The target is a bacterial Cys-tRNA(Pro)/Cys-tRNA(Cys) deacylase.

Target sequence: MGGEGDFPTTPAIRALKAAQVAYTAHQYAYEPHGGTAQCARQMGIPEHHVVKTIVLKTSEGKPLVMLMHGDAEISLNKLARILGVKRVETCTVEEAERTSGYFVGGTSPFGFRKRVPVYAEASIFDLDWIVINGGARGFFVKIAPEILRTVAAAEPVEAKQSDAPGGSAKA

Starting minibinder sequence: MSEEEKRKMLNELVKFINEYVAKYGEIPYKVPKEVIKEELKKQGYPEELLEEGVDYIQDFLREMF

Structure prediction before any mutation:
Amino acid sequence: MGGEGDFPTTPAIRALKAAQVAYTAHQYAYEPHGGTAQCARQMGIPEHHVVKTIVLKTSEGKPLVMLMHGDAEISLNKLARILGVKRVETCTVEEAERTSGYFVGGTSPFGFRKRVPVYAEASIFDLDWIVINGGARGFFVKIAPEILRTVAAAEPVEAKQSDAPGGSAKA
Amino acid sequence: MSEEEKRKMLNELVKFINEYVAKYGEIPYKVPKEVIKEELKKQGYPEELLEEGVDYIQDFLREMF
């Protein structure tokens, strides 16, 4: 039983259970504006191990997902070049939620409403474990990163924003 | 502001940010605060909400990027 009866049942949890993969569930009181830094603090882990799930779109309006370390930023220009598209843009709140089936702040790459391409920063796969949203605000799962490939069909890319001035991942 | 009002503000600001980034090549969360404040004024938001609006869009974009 553990704490499973106390955690939300989300499409992500159903997908992980259907795939019979190992995970642990974690929850804390959600704070607006807290982000992956709040997750890292609450769980006592490096923010580098927290993976954020970002719904984006091409300039033609085609949605996609990028998975990135919590302490790093996505280079939209690098991602556009990798994908061979003119531009990659931020989704509105409405677009992101309609695409994923989750509320912003609770987006998981598992159990998406719409089938979309999923990409992940390649260095995520160098880690032994990650923490990623479980499909509700303040709700996270700890998993092996290869589960992103097997359950979310994530493709590794190198789209992290460089640390050079003007493009740094400043806090 | 209500949650519905915040969502409307964020949706419109994201559209503005996308256009701005397309024109000037900036990183979305690096768009200057004064540029965002001017856009909020154009959209009709009162002076007392400008800093709050900047905080909303910047927090949203940092969560997204």

All structures and effects on binding described here are computed, not measured.

## Step 1: N11L

Binder Asn11, in helix 1, rests against target Thr92 and hydrogen-bonds to the backbone of Val93 and Glu94. With N11L, predicted affinity falls. No reliable pose emerges, but leucine cannot make these side-chain hydrogen bonds, which probably explains the loss.

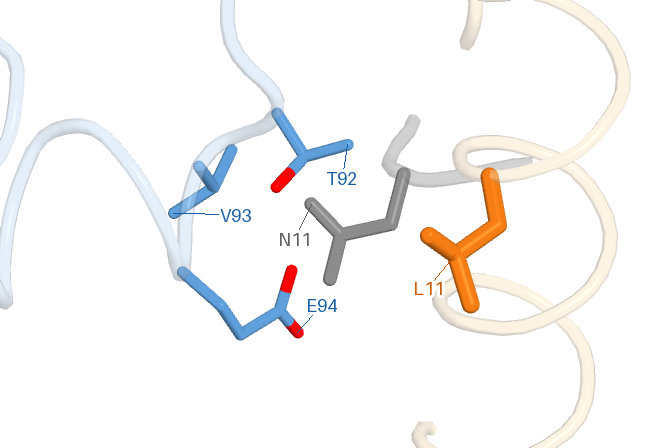
N11L beside target Thr92, Val93 and Glu94, with the old side chain gray, the new one orange and target residues blue. Dashes in these pictures mark polar contacts in a single prediction; the text goes by what most predictions agree on, which may be fewer bonds.

## Step 2: N18H+M64W

Binder Asn18, in helix 1, touches target Glu89 and hydrogen-bonds to the Thr90 backbone; Met64, in the binder's tail, meets target Ile54. The pair is expected to reduce affinity sharply. The binder's placement is uncertain, and either a lost hydrogen bond or tryptophan's bulk could be responsible.

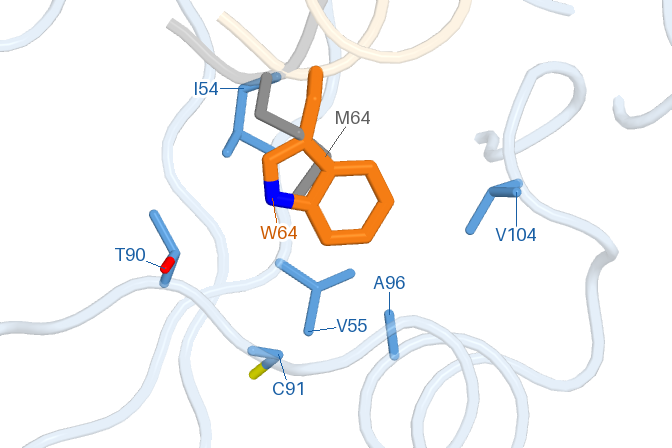
M64W near target Ile54, Val55 and Val104.

## Step 3: R7N+L10W

In helix 1, binder Arg7 forms a salt bridge with target Glu97, and binder Leu10 contacts target Val93. Predicted affinity is essentially unchanged, so the starting design stays. In a shifted pose, Asn7 touches target Val93, while Trp10 lies against target Thr90 and hydrogen-bonds to the Cys91 backbone. New contacts, including a salt bridge from binder Glu3 to target Arg137, may offset those lost.

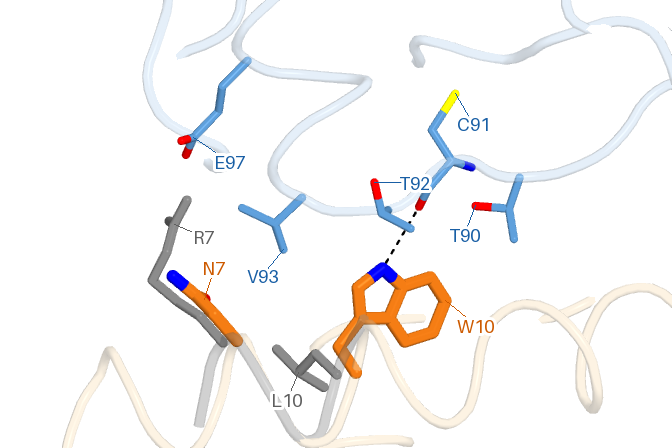
R7N+L10W with target Thr90, Cys91, Val93 and Glu97.

## Step 4: N11Q+M64N

This step alters binder Asn11, bonded to the target backbone at Val93 and Glu94, and binder Met64, beside target Ile54. Predicted affinity falls, and no dependable pose is found. Glutamine may be too long to preserve the bonds, or asparagine too short and polar to replace methionine.

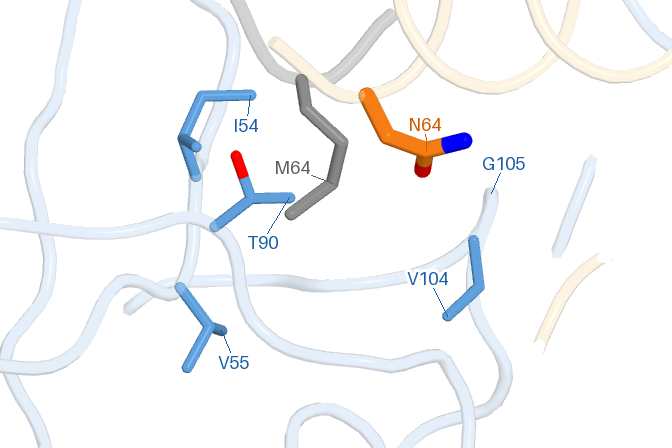
M64N near target Ile54, Val55 and Gly105.

## Step 5: Y29R+F65Y

Binder loop residue Tyr29 touches and hydrogen-bonds to target Glu73. The binder's terminal Phe65 contacts target Leu56, Leu76 and Thr90, and its backbone bonds to Lys52. These substitutions are expected to reduce affinity. With the pose unresolved, losing the ring at 29 and placing a hydroxyl among leucines are both possible causes.

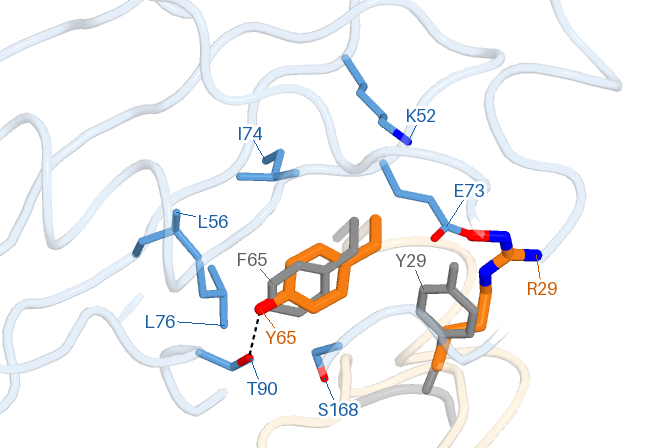
Y29R+F65Y with target Lys52, Leu56, Glu73 and Leu76.

## Step 6: I27E+Q58R

Binder loop residue Ile27 touches target Gln161, whereas binder Gln58, in helix 3, has no persistent target partner. Predicted affinity rises markedly, and both substitutions are carried forward. Glu27 hydrogen-bonds to target Ser75 and Asn77 and to the backbone of Leu76 and Asn77; the backbone of binder Gly25 also bonds to Asn77. A carboxylate suits the exposed amides at the start of this target helix. Arg58 makes no lasting contact, so Glu27 is the likelier contributor, although neither is tested alone.

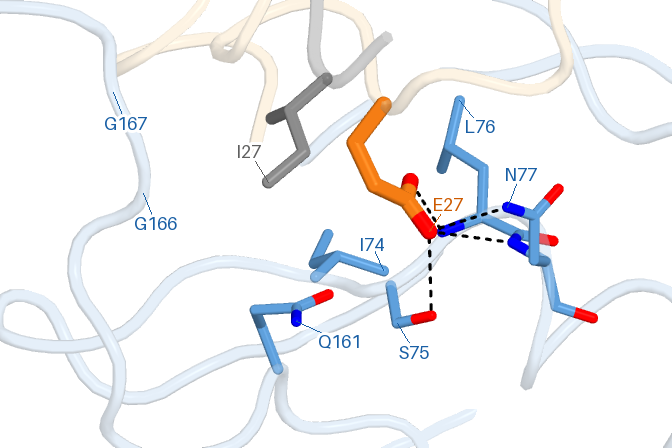
I27E with target Ser75, Leu76, Asn77 and Gln161.

## Step 7: V14T+E27D

Binder Val14, in helix 1, sits against target Thr90 and Thr92, while binder Glu27 engages target Ser75 through Asn77. Relative to the best design so far, predicted affinity falls. Thr14 keeps valine's partners, but Asp27 bonds to target Gln161 instead, suggesting that the shorter acid cannot reach the helix.

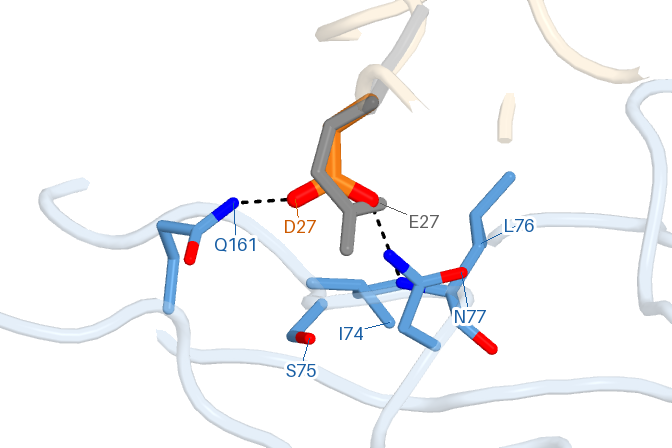
E27D with target Ser75, Asn77 and Gln161.

## Step 8: V14H+Y29L

Binder Val14 contacts target Thr90 and Thr92, and binder Tyr29 now touches target Glu73 and hydrogen-bonds to Gln161. A steep fall in predicted affinity follows their replacement. No trustworthy pose results; histidine may crowd the threonines, and leucine lacks tyrosine's hydroxyl.

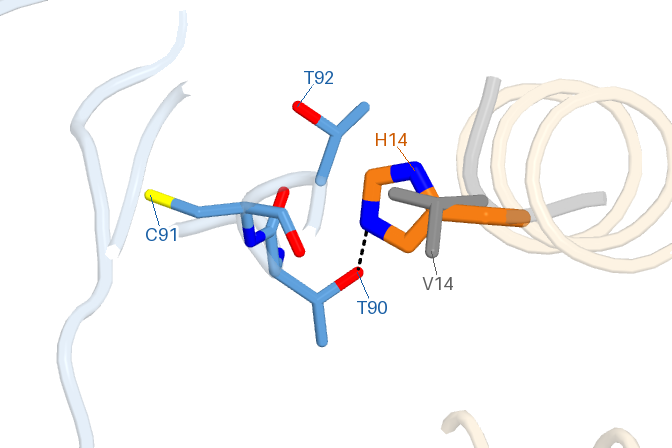
V14H beside target Thr90, Cys91 and Thr92.

## Step 9: L10K+N18M

Binder Leu10 meets target Val93, and binder Asn18 bonds to the target Thr90 backbone. The combination is expected to reduce affinity greatly. The complex cannot be modelled with confidence, but a charge beside valine or the loss of asparagine's amide could be costly.

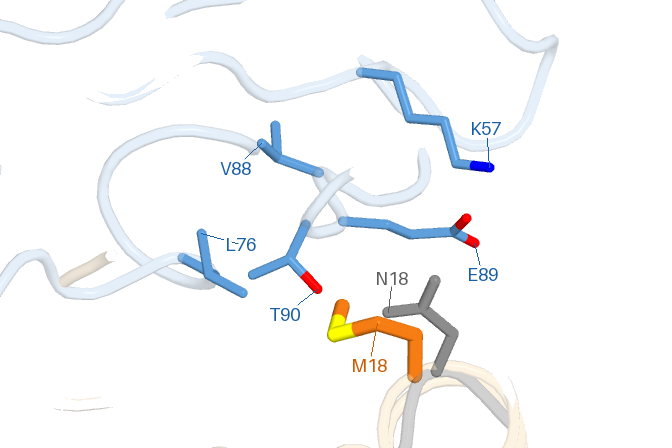
N18M near target Lys57, Glu89 and Thr90.

## Step 10: E27M+M64L

Binder Glu27 hydrogen-bonds to target Ser75 through Asn77, and binder Met64 lies against target Ile54 and Val55. Predicted affinity falls substantially. The pose shifts, leaving Met27 on target Leu76 and Leu64 on target Ile54. The hydrogen bonds from binder positions 25 and 27 disappear, plausibly accounting for much of the loss.

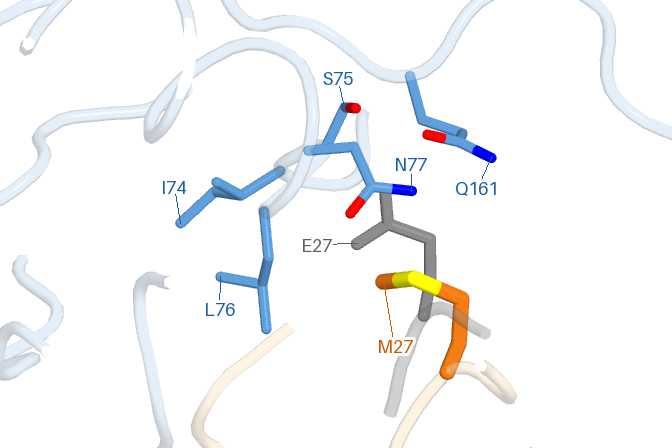
E27M with target Ser75, Leu76 and Asn77.

## Step 11: Y29P+R58Q

Binder Tyr29 contacts target Glu73 and Gln161; binder Arg58 has no stable target contact. Together the substitutions are expected to reduce affinity strongly. Pro29 retains Glu73 but loses Gln161 and may distort the loop. An indirect effect of restoring Gln58 cannot be excluded.

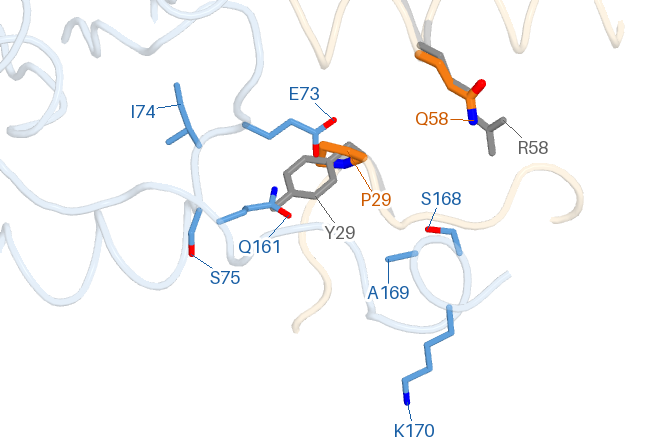
Y29P+R58Q with target Glu73 and Gln161.

## Step 12: R62S

Binder Arg62, in helix 3, forms a salt bridge with target Glu73, but its charge lies near target Lys52, to which its backbone bonds. Predicted affinity rises with R62S, giving the best design so far. Serine keeps the backbone bond and hydrogen-bonds to Glu73, probably relieving repulsion while retaining both partners.

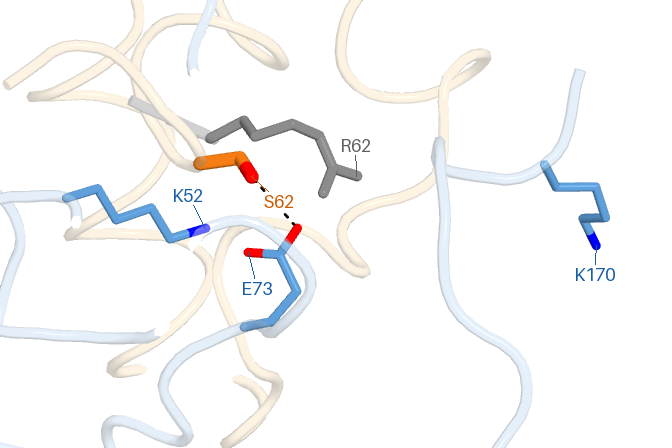
R62S with target Lys52 and Glu73.

## Step 13: M64Q+F65I

In the binder's tail, Met64 now rests on target Val104, and Phe65 only grazes target Val104 and Gly105. The pair is expected to enhance affinity and is kept. Gln64 contacts target Ile54 and Val55 and bonds to the backbone of Val55 and Gly105, while Ile65 settles against target His33 and Gly35. The tail appears better seated.

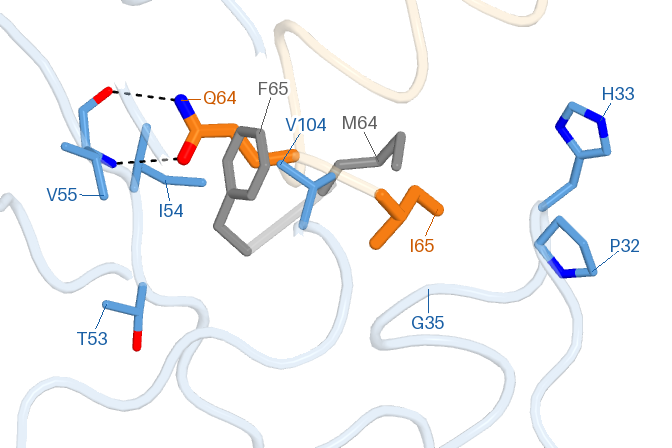
M64Q+F65I with target His33, Gly35, Ile54 and Val55.

## Step 14: G25Q+F60V

The backbone of binder Gly25 bonds to target Asn77, and binder Phe60, in helix 3, spans target Thr90, Val93 and Val104. Here predicted affinity falls sharply. Gln25 and Val60 merely brush Asn77 and Val93, respectively, and polar contacts elsewhere are lost. Valine probably underfills the ring's site, and the loop may need glycine's flexibility.

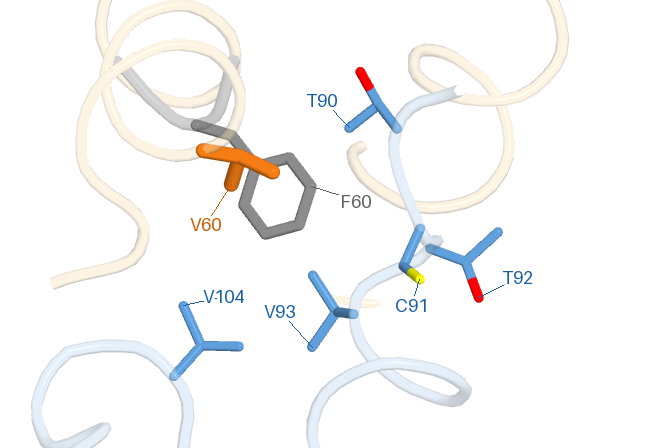
F60V with target Thr90, Val93 and Val104.

## Step 15: Q64M

Binder Gln64 engages target Ile54, Val55 and Gly105. Restoring methionine leaves predicted affinity about level, so glutamine stays. Met64 loses the hydrogen bond to Val55 but keeps the other contacts and adds target Ala96. Packing may replace that bond, and the gain in step 13 likely comes mainly from F65I.

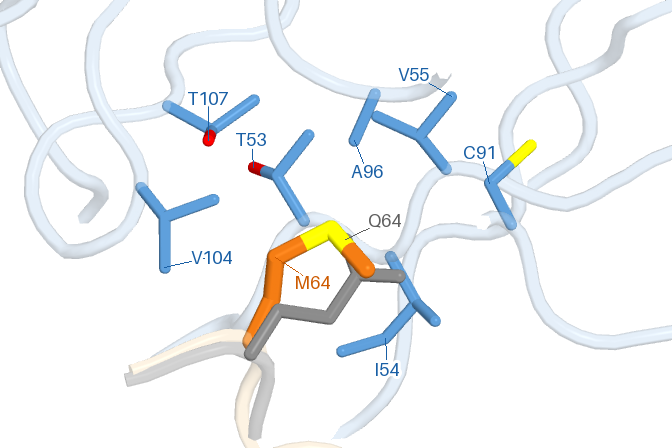
Q64M with target Ile54, Val55 and Ala96.

## Step 16: N18V+A22G

In helix 1, binder Asn18 contacts target Glu89 and Thr90, and binder Ala22 touches target Arg87. This pair is expected to reduce affinity severely. The pose shifts, neither new residue holds a target contact, and binder Phe60 leaves Thr90. Loss of asparagine's hydrogen bond and a less stable helix may both contribute.

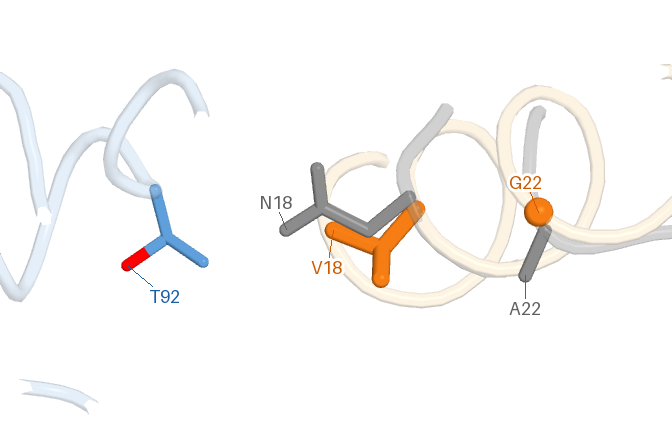
N18V+A22G with target Thr92, the old binder overlaid on the new pose.

## The resulting design

The best design overall carries I27E+Q58R+R62S+M64Q+F65I. Its predicted affinity is far above that of the start, and its interface is modelled with confidence.

Final sequence: MSEEEKRKMLNELVKFINEYVAKYGEEPYKVPKEVIKEELKKQGYPEELLEEGVDYIRDFLSEQI

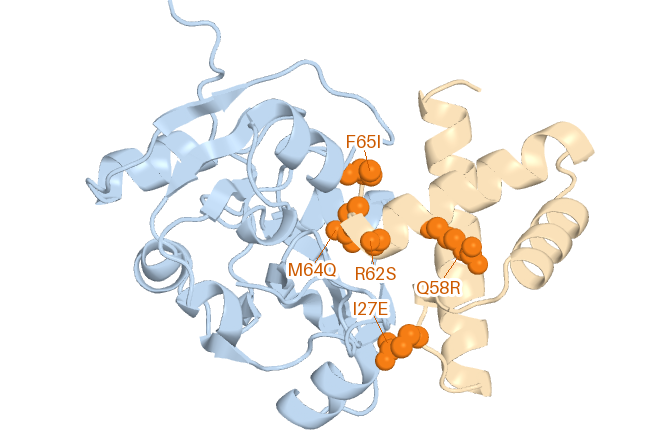
The final complex, with the target pale blue, the binder pale orange and side chains that differ from the start as orange spheres.

The predictions favor polar binder side chains that reach exposed target backbone: Asn11 at Val93, Asn18 at Thr90, and Glu27 at Leu76 and Asn77. Around them, they favor a compact Val14 against the target's threonines, Gly25 and Tyr29 in the binder loop, and a large hydrophobic Phe60 over target Val93 and Val104. Near the binder's C-terminus, they favor small, neutral Ser62, glutamine or methionine at 64, and isoleucine over phenylalanine at 65.

They disfavor hydrophobic replacements at binder positions 11, 18 and 27, shorter side chains at 27 and 60, and positive charge beside target Lys52. The preferences at 11, 62 and 64 draw on single substitutions; the others are inferred from paired changes and are less certain.